Mutating a minibinder against a kinesin light chain

The target was a kinesin light chain sequence from Rotaria sordida, possibly a single domain of the protein. The site lay mostly on helices near its N-terminus, with part of an adjoining loop.

Target sequence: MGEYSKALTLYERGLEIWKIALPPNHPDLASSYGNIGNVYDNMGEYSKALSSHERSLEIHKIALPPNHPDLAASYNNIGNVYYKMGDYSKALSYYEKAHEIDRKTLPPNHPHIAQSKRSIDNVKKKM

Starting binder, 65 residues: SKERKAMKEFLEELKELAKEYLDEEKLKEFLKRVDEFEKVFPDDKKAARFIAKASLEVAKGVLAQ

Here is the predicted structure of the unmutated complex.
């Protein structure tokens, strides 16, 4: 339990250093926000997890070409948080965004397509 | 500068946390990279990038414990 708080402190201190050294939309900042979002998700702090993952997504949208795999990962991370919150309608919407990117950029038999389809199927079962 | 001094102090803190939280193999690699960094200690942007990445690595070790 104290380990999540210690890890969060280290991630936030690292983020503050990077904010000084990097341009405001640098991909390393998106990685930091994603790591922080994952810690909050594991702690059950879903509102804070969403805020962090949405900041990561916004940076990725600016810094990366459309359909970049890191965009799909960001959508999937947000979908996972909504799934844990029981908001299956929003979880589905984000999983579908991730799957659409995977479908456009990967061969049809790629493992990521199967995984994103499983995420969609799983959330539909809950609805 | 104040920023460079703060970065050096944080790096020393990270070394201590790494000894506590990283497994033996990861700790050896971590300390080797830190040693190489300290011999050069480059401009503030490169130093900030290294130290922030080191912080993330130690944080992952904390979570993996």
């Amino acid at each position: 339990m104290g380990e999540y708080s210690k890890a969060l402190t280290l991630y936030e201190r690292g983020l503050e250093i990077w904010k000084i050294a990097l341009p405001p939309n640098h991909p390393d900042l998106a990685s930091s926000y994603g790591n922080i979002g994952n810690v909050y998700d594991n702690m059950g702090e879903y509102s804070k997890a969403l805020s962090s993952h949405e900041r990561s997504l916004e940076i990725h949208k600016i810094a990366l070409p459309p359909n970049h795999p890191d965009l799909a990962a960001s959508y999937n991370n947000i979908g996972n948080v909504y799934y844990k919150m029981g908001d299956y309608s929003k979880a589905l919407s984000y999983y579908e965004k991730a799957h659409e990117i995977d479908r456009k950029t990967l061969p049809p038999n790629h493992p990521h397509i199967a995984q994103s389809k499983r995420s969609i199927d799983n959330v539909k079962k809950k609805m | 500068s104040k920023e460079r001094k703060a970065m050096k102090e944080f790096l020393e803190e990270l070394k201590e946390l790494a000894k506590e939280y990283l497994d033996e193999e990861k700790l050896k690699e971590f300390l080797k990279r830190v040693d190489e960094f300290e011999k050069v200690f480059p401009d503030d942007k490169k130093a900030a990038r290294f130290i922030a990445k080191a912080s993330l690595e130690v944080a992952k070790g904390v979570l993996a414990q």

All structures and binding outcomes here were computed from models of the complex, and none was measured.

At the start, binder helix 1 laid F10 across target L10, R13 and I17, and paired E13 with target R13. Binder helix 3 ran from R49, salt-bridged to target D28, past target W18 and Y11, to V62 and L63 near the target's N-terminus. Each mutant was built on the working design, the best so far, and compared with it. Mutations always refer to binder residues.

When F10→Q and V62→W were introduced, predicted binding declined sharply. No reliable pose emerged. Glutamine removed the ring that had covered target L10, R13 and I17, while tryptophan added bulk beside target E3 and K6. Either could have been responsible.

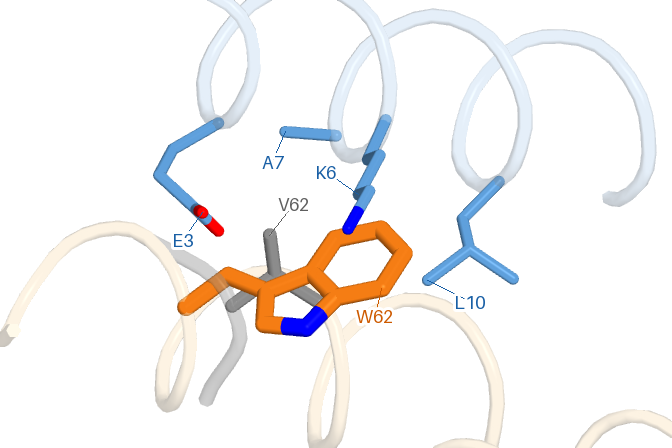
V62→W beside target E3, K6, A7 and L10, with the old side chain gray, the new one orange and target residues blue. Each close-up shows one of several predicted models, with close polar atoms joined by dashes; only those that persist from model to model count as bonds in the text.

With F10→Y and Y21→D, the target was predicted to find the binder a far looser partner. The complex could not be modelled with confidence. Tyrosine kept the ring but brought a hydroxyl to a largely nonpolar patch, and aspartate was probably too short to replace Y21 against target K6.

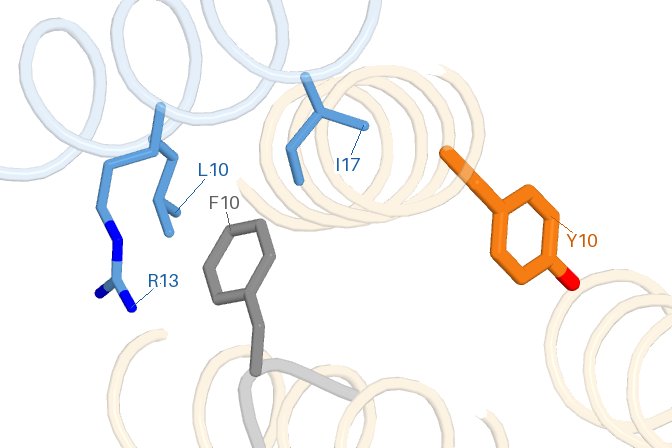
F10→Y near target L10, R13 and I17, with the mutant laid onto the earlier design's pose.

Once R49→F and S55→M were in the sequence, computed affinity was lower. F49 lay against target W18, giving up arginine's contact with target L22 and salt bridge to D28. M55 reached target L10, R13 and G14 but lost serine's hydrogen bond to the L10 backbone. The added packing, and a new hydrogen bond from binder Y21 to target K6, apparently did not cover those losses.

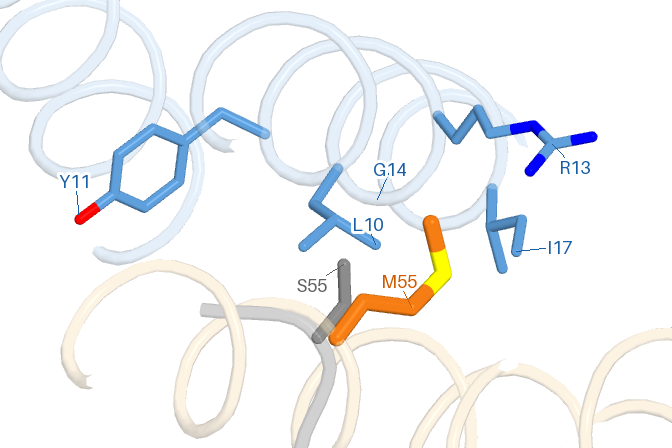
S55→M with target L10, Y11, R13, G14 and I17.

The modelled grip of the R49→S, A59→W mutant loosened greatly. Its placement was uncertain. Serine could not replace the salt bridge to target D28, and tryptophan probably overfilled the space where A59 had sat against target A7, L10 and Y11.

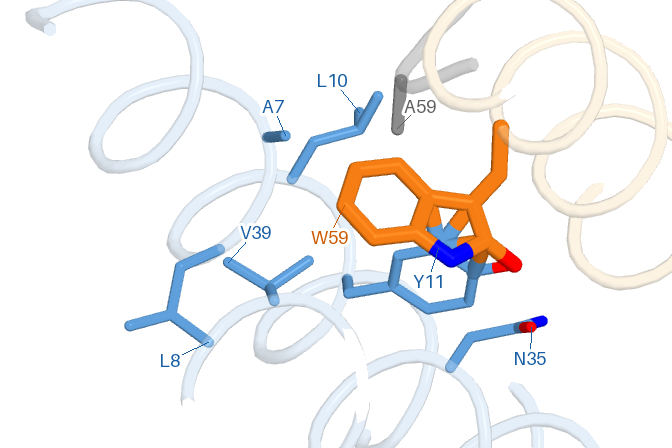
A59→W among target A7, L8, L10, Y11, N35 and V39.

F10→R with S55→R made the binder stick much less tightly in the prediction. No dependable pose was found. Both arginines would have been near target R13, so repulsion was a plausible cause, as was losing the F10 ring.

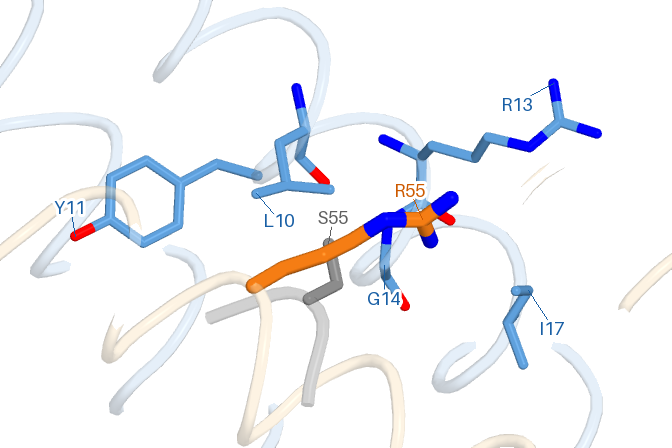
S55→R near target L10, Y11, R13, G14 and I17.

When K60→A and L63→A were introduced, predicted binding declined. Position 60 only grazed target Y11 before and after. L63 had covered target Y4, A7 and Y11, whereas alanine reached only Y4, and binder V58 also left target L10. Binder Y21 gained a hydrogen bond to target K6, but the shortened leucine seemed the likelier influence.

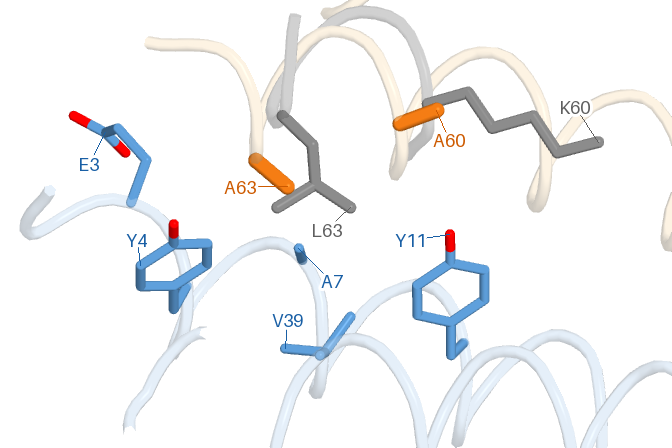
L63→A and K60→A with target E3, Y4, A7, Y11 and V39.

Carrying L14→Y and S55→Y, the binder was expected to be a much looser partner. The model gave no trustworthy arrangement. L14 had only brushed target L10, and S55 had bonded to that residue's backbone, so two new rings may have crowded the same spot.

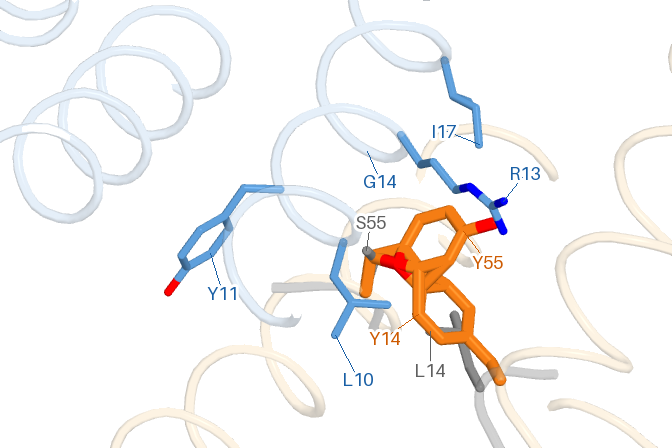
S55→Y and L14→Y around target L10, Y11, R13, G14 and I17.

Once D44→K and S55→A were in place, computed affinity was higher. D44 had made no lasting contact, but the longer lysine packed against target I20. A55 gave up the backbone hydrogen bond and only lightly touched target L10 and G14, so that bond appeared dispensable. The two contributions could not be separated, and the pair became part of the working design.

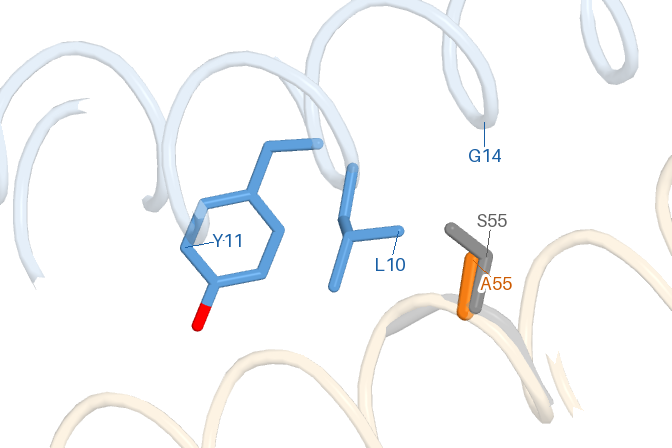
S55→A beside target L10, Y11 and G14.

The predicted grip of the E3→Q, I51→V mutant tightened. Binder Q3 touched target I20 less than glutamate had, and V51 just reached target I17, which isoleucine had not steadily contacted. Binder A48 now packed against target I20, and binder A52 against I17. Helix 3 may have settled closer, though the mutated residues' own contacts explained little. Both mutations were carried forward.

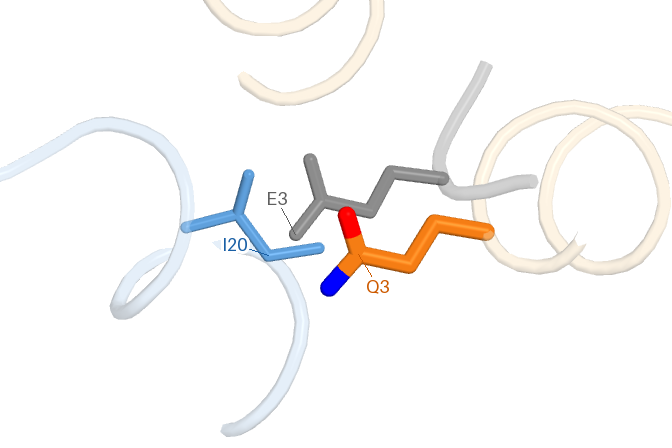
E3→Q next to target I20.

F10→E with E13→S made the modelled binder stick far less tightly. E10 took over the salt bridge to target R13, while S13 made no steady contact. The ring's packing on target L10 and I17 was gone, and binder K44 and A48 came off target I20. A relocated charge pair seemed a poor substitute for nonpolar coverage.

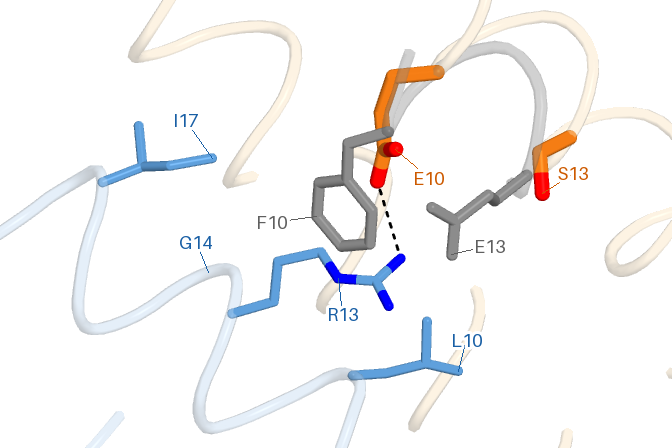
F10→E and E13→S with target L10, R13, G14 and I17.

When K45→R and V62→L were introduced, predicted binding fell steeply, although both changes were conservative. R45 scarcely reached target A21, where lysine had packed. L62 kept target E3 and K6 but lost A7, and binder Y21 lost its hydrogen bond to target E3 and its packing on E3 and K6. The longer leucine may have displaced this end of the interface.

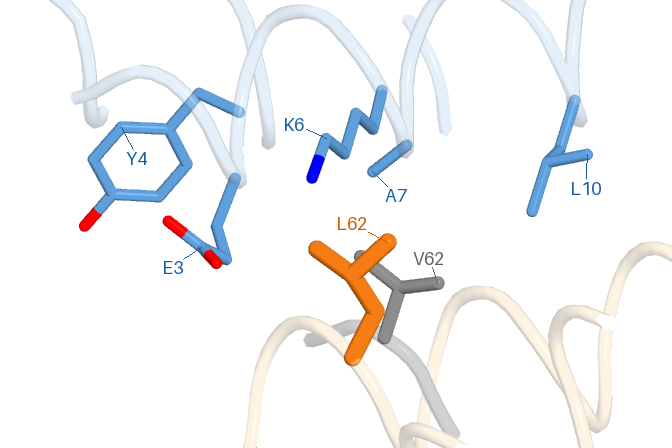
V62→L among target E3, Y4, K6, A7 and L10.

With V51→L and L63→K, the target was predicted to find a far looser partner. The pose was unreliable. Lysine put a charge where leucine had covered target Y4, A7 and Y11, a likely penalty, though the extra bulk at 51 near target I17 could also have mattered.

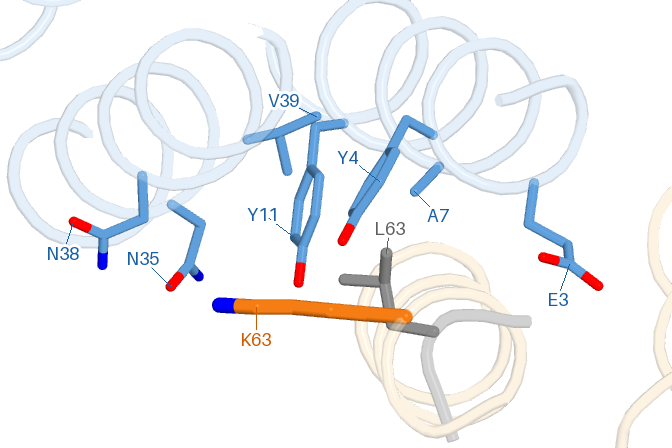
L63→K near target E3, Y4, A7, Y11, N35, N38 and V39.

Once R49→Y and A52→F were in the sequence, computed affinity was higher. In the working design, R49 had rested on target W18 and A21, without its original salt bridge. Y49 packed against target W18, L22 and D28 and hydrogen-bonded to D28. A52 had touched target I17 and W18, whereas F52 spanned G14, W18, D28 and S32. Binder K53 left W18, but the two rings now lay against it, plausibly using room beside G14, which has no side chain. Both joined the working design.

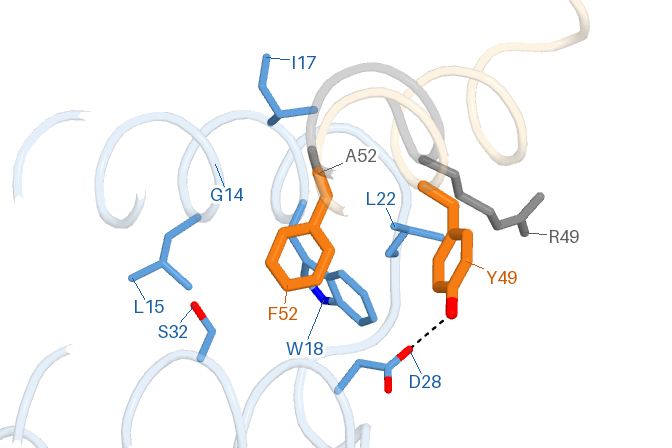
A52→F and R49→Y with target G14, L15, I17, W18, L22, D28 and S32.

The modelled grip of the V58→Y, V62→N mutant loosened markedly. No confident placement was obtained. A large ring replaced the valine against target L10, and a polar amide replaced the one against target E3, K6 and A7. Either might have spoiled a close fit.

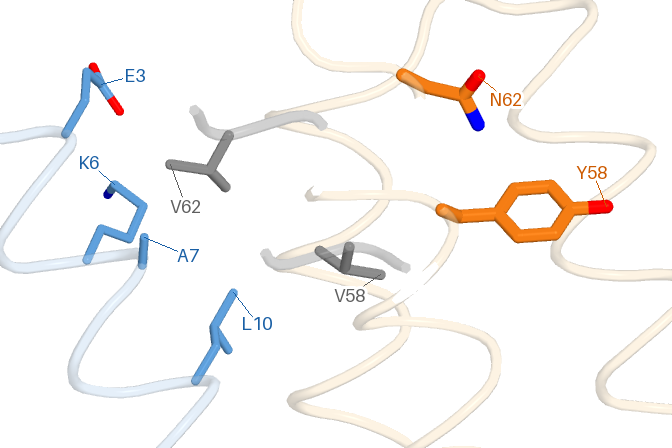
V62→N and V58→Y near target E3, K6, A7 and L10, with the mutant laid onto the earlier design's pose.

Y49→R with F52→I made the binder stick much less tightly in the prediction. R49 formed a salt bridge to target D28 but lost tyrosine's packing on W18 and L22. I52 touched target G14, I17 and W18 without reaching D28 or S32. Even distant binder L63 lost target V39. The salt bridge apparently could not make up for the two rings.

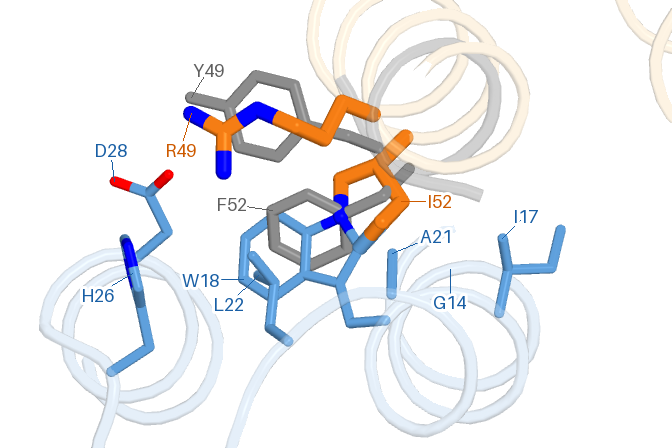
F52→I and Y49→R with target G14, I17, W18, A21, L22, H26 and D28.

When V51→I and A59→L were introduced, predicted binding declined sharply. Position 51 kept its contact with target I17. L59 retained target Y11 but left A7 and L10 for N35 and V39. Binder E20 ended up near the like-charged target E3, binder Y21 left target K6, and binder Q3 and K44 left target I20. This suggested that leucine had pushed the binder out of position.

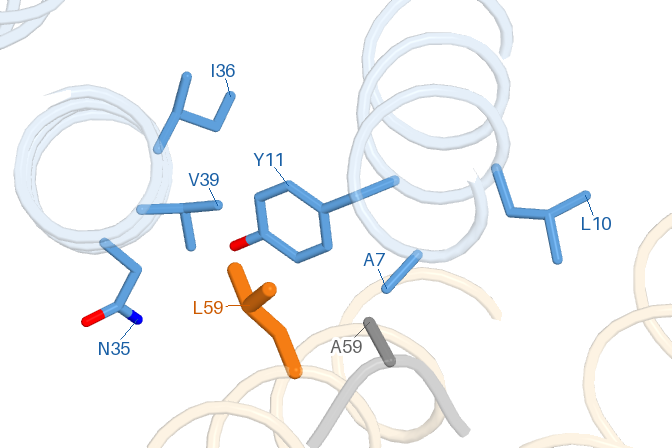
A59→L among target A7, L10, Y11, N35, I36 and V39.

The best design overall carried E3→Q, D44→K, R49→Y, I51→V, A52→F and S55→A. It was predicted to bind far better than the starting binder, with a confidently modelled interface.

Final sequence: SKQRKAMKEFLEELKELAKEYLDEEKLKEFLKRVDEFEKVFPDKKKAAYFVFKAALEVAKGVLAQ

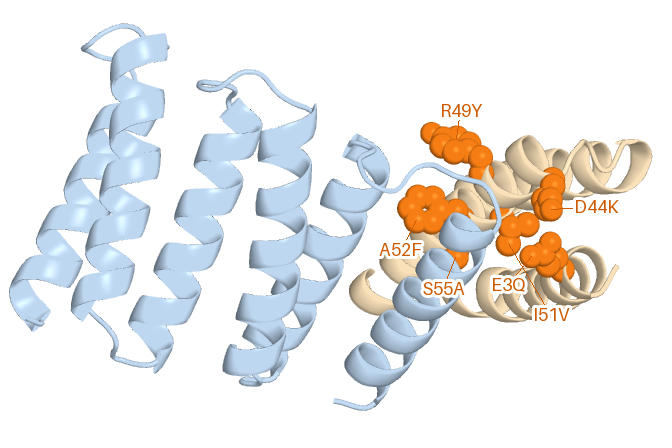
The final complex, with the target pale blue, the binder pale orange and side chains that differ from the start as orange spheres.

Because mutations came in pairs, preferences at single positions remained inferences. The predictions favored nonpolar coverage of target L10, R13 and I17 by binder F10, with binder E13 pairing with R13. Around target W18 they favored two aromatics, Y49 and F52, with the tyrosine also hydrogen-bonding to target D28. Binder Q3, K44, K45 and A48 covered the edge from target I17 to L22, with a compact valine at 51.

Along target A7, L10 and Y11, the predictions favored small side chains: alanine at binder 55 and 59 and valine at 58 and 62, followed by a full-sized leucine at 63 against target Y4, A7, Y11 and V39. Binder Y21 supported this end through target E3 and K6. They disfavored added bulk at 55, 58, 59 or 62, replacing F10, shortening or charging position 63, and trading aromatic packing for a salt bridge.